# Side-chain changes in a nanobody against a Mycolicibacterium GIY-YIG nuclease family protein

The starting design is a nanobody lying along a helix of its target, a GIY-YIG nuclease family protein from Mycolicibacterium, with CDR3 reaching onto neighbouring strands. All structures and binding outcomes here are computed predictions, not measurements.

Target: MKWEQFTTLEAAAKFAPTSPGVYAIGTVSRLHGLPISTSWAYIGMAKNLRQRIAQHLPNSEFNKMLRAWIHANHAVVEIWTKKLTSADEADALETLMIGELNPIFNTMKRTNLGKKDDNEQS

Starting nanobody, numbered sequentially along the chain: QVQLVESGGGSVQAGGSLRLSCAASGVTDSIDLMGWFRQAPGKQREFVAAIIISIGSTYYADSVKGRFTITRDNAKNTMYLQMDSLKPEDTAVYYCNALEFIGVLQFQTYWGQGTQVTVSS

Predicted starting complex, target first:
Amino acid sequence: MKWEQFTTLEAAAKFAPTSPGVYAIGTVSRLHGLPISTSWAYIGMAKNLRQRIAQHLPNSEFNKMLRAWIHANHAVVEIWTKKLTSADEADALETLMIGELNPIFNTMKRTNLGKKDDNEQS
Amino acid sequence: QVQLVESGGGSVQAGGSLRLSCAASGVTDSIDLMGWFRQAPGKQREFVAAIIISIGSTYYADSVKGRFTITRDNAKNTMYLQMDSLKPEDTAVYYCNALEFIGVLQFQTYWGQGTQVTVSS
Repeated sequence: MKWEQFTTLEAAAKFAPTSPGVYAIGTVSRLHGLPISTSWAYIGMAKNLRQRIAQHLPNSEFNKMLRAWIHANHAVVEIWTKKLTSADEADALETLMIGELNPIFNTMKRTNLGKKDDNEQS
Repeated sequence: QVQLVESGGGSVQAGGSLRLSCAASGVTDSIDLMGWFRQAPGKQREFVAAIIISIGSTYYADSVKGRFTITRDNAKNTMYLQMDSLKPEDTAVYYCNALEFIGVLQFQTYWGQGTQVTVSS
């Protein structure tokens, strides 16, 4: 399954698949169309991607820090979705992506590296 | 080049057990998610189980939780699926799978050729 990109949260909330899958919310810096750096705010999974992404719309978002970030970056935010076969597959991939990309606002499944929360070990 | 070879499939009576193996060669440190999928005749391929190699976390489809166990032998680059309390509904071709993270939300997917599991009632 390919990743699909949306340039607004509203478009993703309307056109993302209604299937299980994962999504990433962030910004991508580009040079001549090539991604050269990324800033990932949130990575999630769902049984229904479209329904879950709609919960991030400004008037529906319950996580105040993520909502504020999306609002502040609305002109440059990108939403990426990947359709998967089941919620359990999505759970596994979400965990992998959170570990690899270390998004700003994922508090669940985040490895404790001891930076902000508490002391940790190497 | 990554290659995945499944073995251990076969026929068993309902309630029985089988252990599948997936031998991996050409594996790099960039491969951190491995797992099993299955496809029954006339159905879409479905997720069965996965393991994140670096942290050992395991994931199971609801239909197999408590009956199937995924494990990995780090020394042999071999992943196993222990299948207990088998049901006729578990009859399928089982595929080993690996994902390699290659950056910026990109994954390379690798599949084995599959091994048949048949559970008779």

Framework residues F37, F47 and K65 meet the helix at target D88 and E89. L33 in CDR1 and I52 and Y59 in CDR2 cover its middle, while F101 and F107 in CDR3 lie toward its far end. V104 and L105 touch the strands.

Each variant is built from and compared with the reference, the best design so far. Residues belong to the binder unless labelled as the target's.

## Y59→Q/L105→F

With glutamine at 59 and phenylalanine at 105, the predicted effect is strongly negative. Y59 hydrogen-bonds to target T95 in the reference, and L105 nestles among target W3, A24, W40 and W80. The variant cannot be placed reliably; phenylalanine may crowd that pocket, but either change could be responsible.

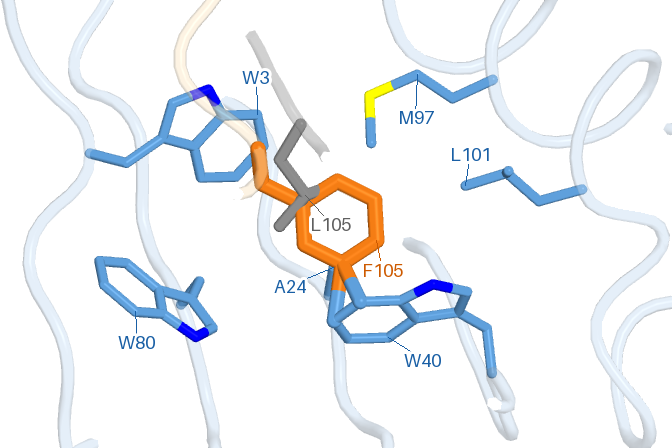
L105→F, with the old side chain gray, the new one orange, and target residues including W3, W40 and W80 blue. These views use one predicted model apiece and draw its polar contacts as dashes; the text follows the consensus of the predictions, so the two can differ.

## A50→P/L99→P/F101→L

Two prolines plus leucine at 101 underperform badly in silico, leaving no dependable pose. A50 and L99 only graze the helix, whereas F101 rests against target E100 and L101. Proline restricts the backbone, so the damage may involve the nanobody's own shape.

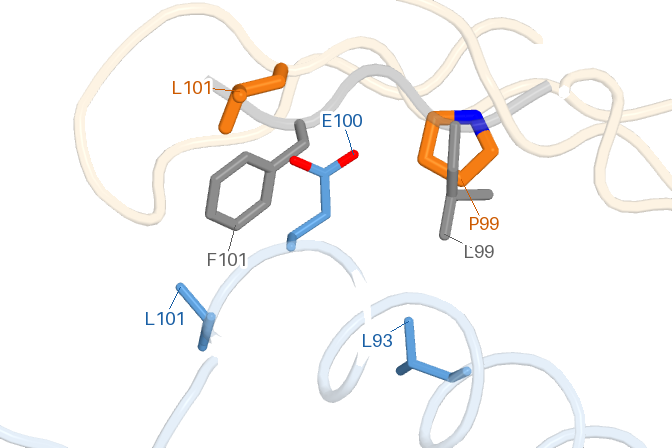
F101→L and L99→P overlaid on the reference pose, near target L93, E100 and L101.

## F101→L/L105→Y/F107→L

This triple CDR3 change has a large negative predicted effect. It removes two rings from the helix, including F107 against target L93, L96 and M97, and asks the tryptophan pocket to accept a bulky, polar tyrosine. No trustworthy complex emerges to separate these possible costs.

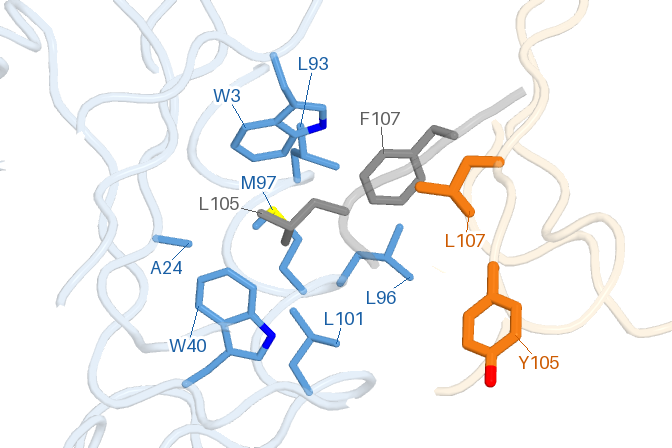
L105→Y and F107→L on the reference pose, beside target W3, W40, L93 and L96.

## I52→H/Y59→H/L105→Y

Two CDR2 histidines with tyrosine at 105 also underperform by a wide margin in silico. The binding geometry is unresolved, but histidine plausibly replaces I52's greasy contact with target T95 and L96 poorly.

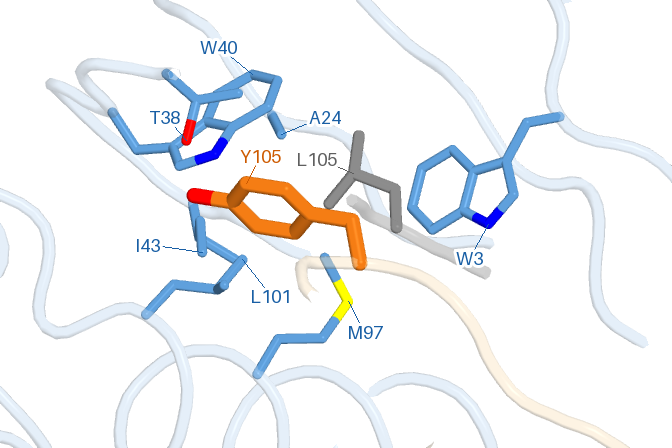
L105→Y on the reference pose, among target W3, A24 and W40.

## L99→Y/V104→I

Tyrosine at 99 with isoleucine at 104 outperforms the start in silico and becomes the reference. Where L99 merely brushes target L93, Y99 reaches a hydrogen bond with target E89. I104 keeps valine's contacts with target P35 and T38 while offering more nonpolar surface. Either could supply the gain.

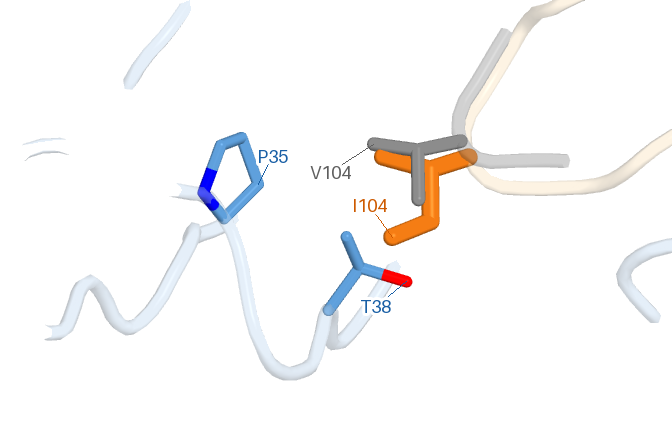
V104→I beside target P35 and T38.

## Y99→I/G103→F

The predicted effect of isoleucine at 99 and phenylalanine at 103 is sharply negative. Isoleucine cannot keep the hydrogen bond to target E89, and replacing G103, which has no stable contact, may constrain the loop. Without a credible pose, the cause stays open.

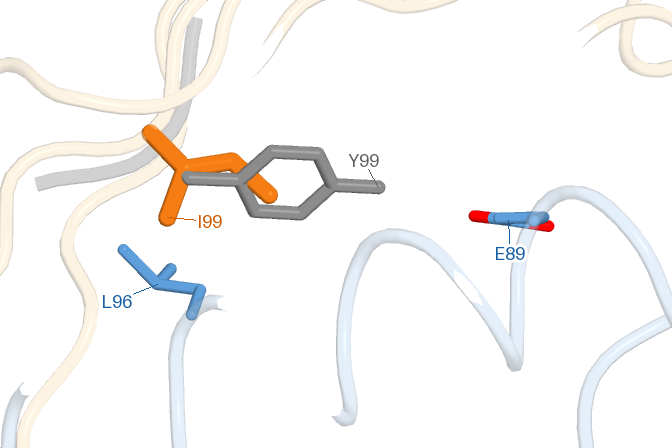
Y99→I on the reference pose, near target E89 and L96.

## I52→V/F101→L

Shrinking both side chains underperforms in silico. V52 keeps target T95 but loses target L96, and the leucine at 101 keeps target E100 but loses target L101. The pose shifts and Y99's hydrogen bond disappears, suggesting that the larger residues help seat the nanobody.

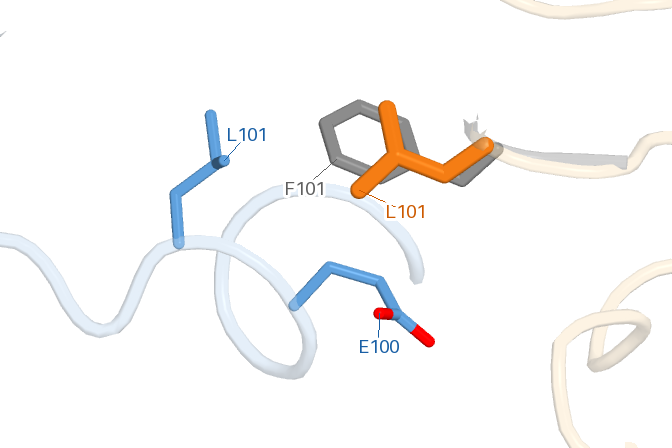
F101→L beside target E100 and L101.

## F101→R/L105→I

For arginine at 101 with isoleucine at 105, the predicted effect is negative. The nanobody docks differently: R101 hydrogen-bonds to target N73, and I105 leaves the tryptophans for a patch including target T27, V28 and S29. These new contacts apparently fail to repay those lost.

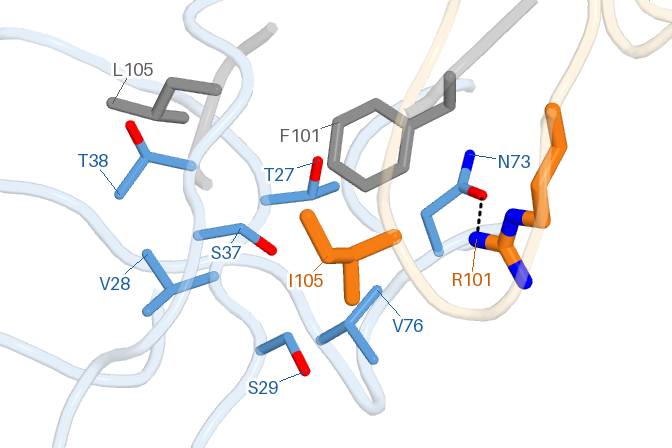
L105→I and F101→R near target T27, V28 and N73, with the old binder laid onto the new pose.

## Y99→I/E100→R

Isoleucine at 99 with arginine at 100 is about neutral in silico, so the reference stays. Neither new residue holds a contact, and the bond to target E89 goes, while D62 gains a backbone hydrogen bond to target D88. The tyrosine's bond therefore looks dispensable here.

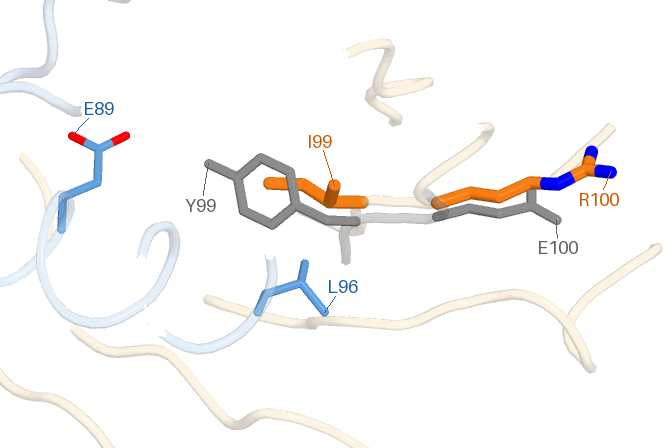
Y99→I and E100→R with target E89 and L96.

## L33→F/Y99→H/F101→K

Together these three changes underperform severely in silico, with no reliable placement. L33 fits against target A92, L93 and L96, where a ring may be too large. Histidine may not reach target E89, and lysine gives up F101's aromatic face.

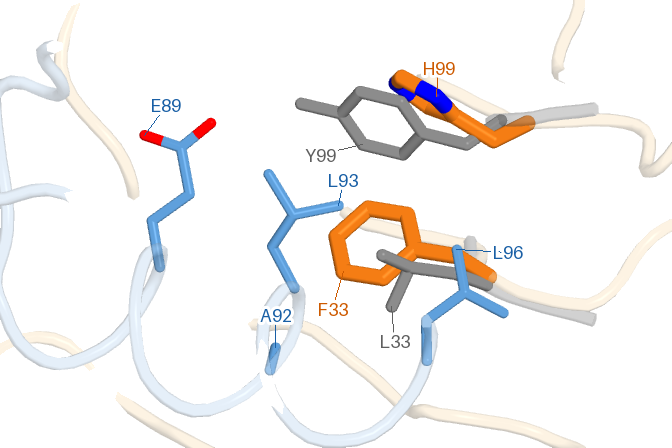
Y99→H and L33→F on the reference pose, near target E89, A92, L93 and L96.

## L33→N/Y59→I/L105→M

This trio's predicted effect is also strongly negative, and its pose is uncertain. Asparagine brings polarity to L33's hydrophobic patch, isoleucine lacks Y59's hydroxyl for bonding to target T95, and flexible methionine may fill L105's pocket less snugly.

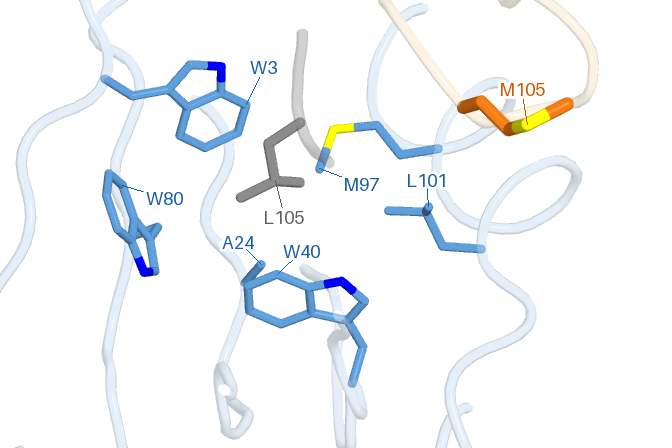
L105→M on the reference pose, among target W3, W40 and W80.

## I52→A/Y99→N/L105→T

Three smaller residues underperform heavily in silico. No convincing complex is modelled, but alanine and threonine would offer much less nonpolar surface to target L96 and the tryptophan pocket, respectively.

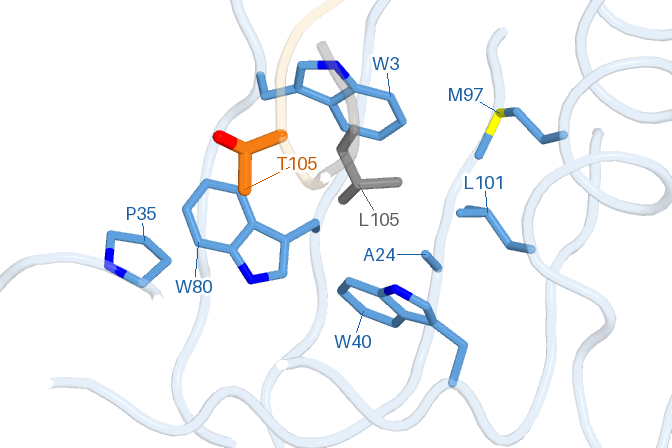
L105→T on the reference pose, among target W3, A24, W40 and W80.

## D32→G/T58→L/G103→F

With one change in each CDR, the predicted effect is positive, and all three carry forward. F103 gains a contact with target I36, and L58 skims target N119. G32 gives up most of aspartate's contact with target L96 but removes a negative charge near target E100, possibly easing repulsion. Y99 trades its hydrogen bond for contact with target L93.

No change is isolated. Since G103→F fares badly alongside Y99→I, its value may depend on context.

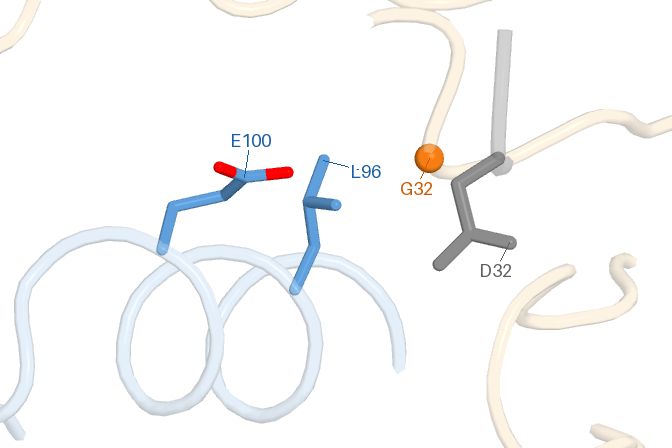
D32→G near target L96 and E100.

## I52→Q/L105→I

Glutamine at 52 with isoleucine at 105 underperforms the new reference in silico. Q52 loses target L96, just as valine does. I105 stays in the pocket, keeping the backbone hydrogen bond to target W3, but exchanges target A24 for target M97. Side-chain branching may matter even at equal size.

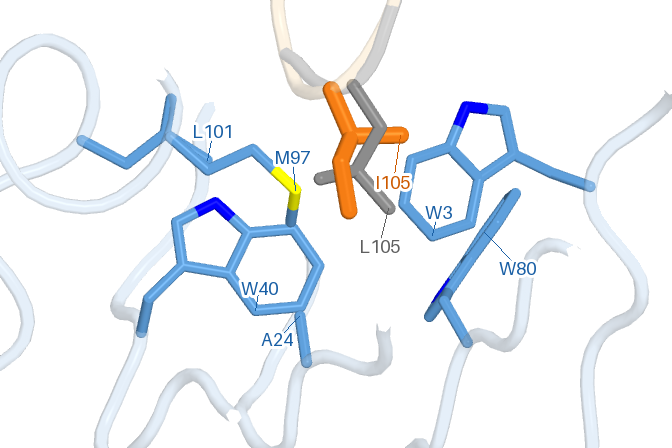
L105→I among target W3, A24, W40, W80 and M97.

## Y99→L/E100→S

Restoring leucine at 99 with serine at 100 outperforms the reference in silico and replaces it. L99 keeps only target L96 of tyrosine's two partners, and position 100 makes no lasting contact before or after. Contacts do not explain the gain, though shedding negative charge might suit this acidic helix.

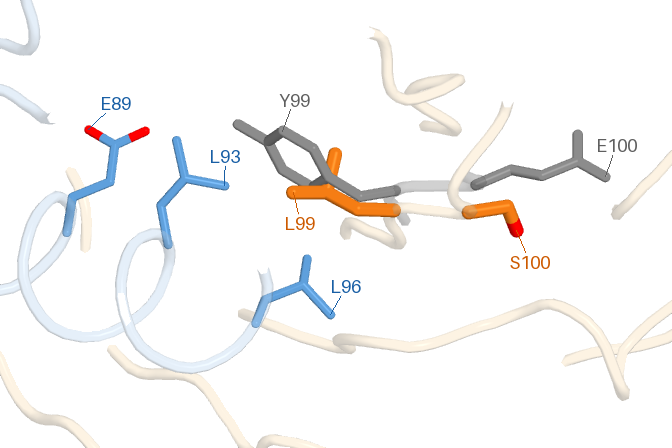
Y99→L and E100→S with target E89, L93 and L96.

## I104→N/L105→Y

Asparagine at 104 with tyrosine at 105 has a large negative predicted effect and yields no settled pose. An amide probably suits target P35 and T38 less well than isoleucine, and tyrosine again may overfill the pocket.

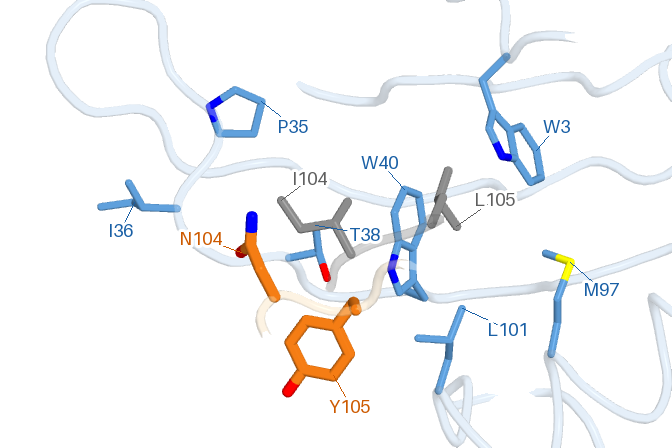
L105→Y and I104→N on the reference pose, near target W3, P35, T38 and W40.

## The resulting design and what the target favors

The best design carries D32→G/T58→L/E100→S/G103→F/V104→I. It far outperforms the start in silico, with a confidently modelled interface.

Sequence: QVQLVESGGGSVQAGGSLRLSCAASGVTDSIGLMGWFRQAPGKQREFVAAIIISIGSLYYADSVKGRFTITRDNAKNTMYLQMDSLKPEDTAVYYCNALSFIFILQFQTYWGQGTQVTVSS

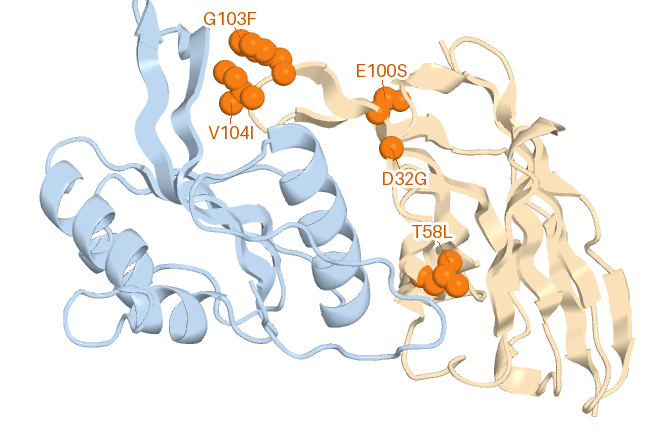
The final complex, with the target pale blue, the binder pale orange, and side chains that differ from the start as orange spheres.

The predictions favor hydrophobic cover along the helix: L33, I52, L99 and F107 around target L96, and aromatic F101 against target E100 and L101. Y59 adds a hydrogen bond to target T95, while F37 and F47 cover the helix's acidic start and K65 forms a salt bridge with target D88.

On the strands, they favor leucine at 105 in the tryptophan pocket, with nonpolar F103 and I104 beside it. The best design also drops the acidic side chains at 32 and 100.

They argue against smaller or polar residues at 52, losing the ring at 101, and replacing L105, particularly with an aromatic. Every variant changes several positions, so these preferences are inferred from combinations.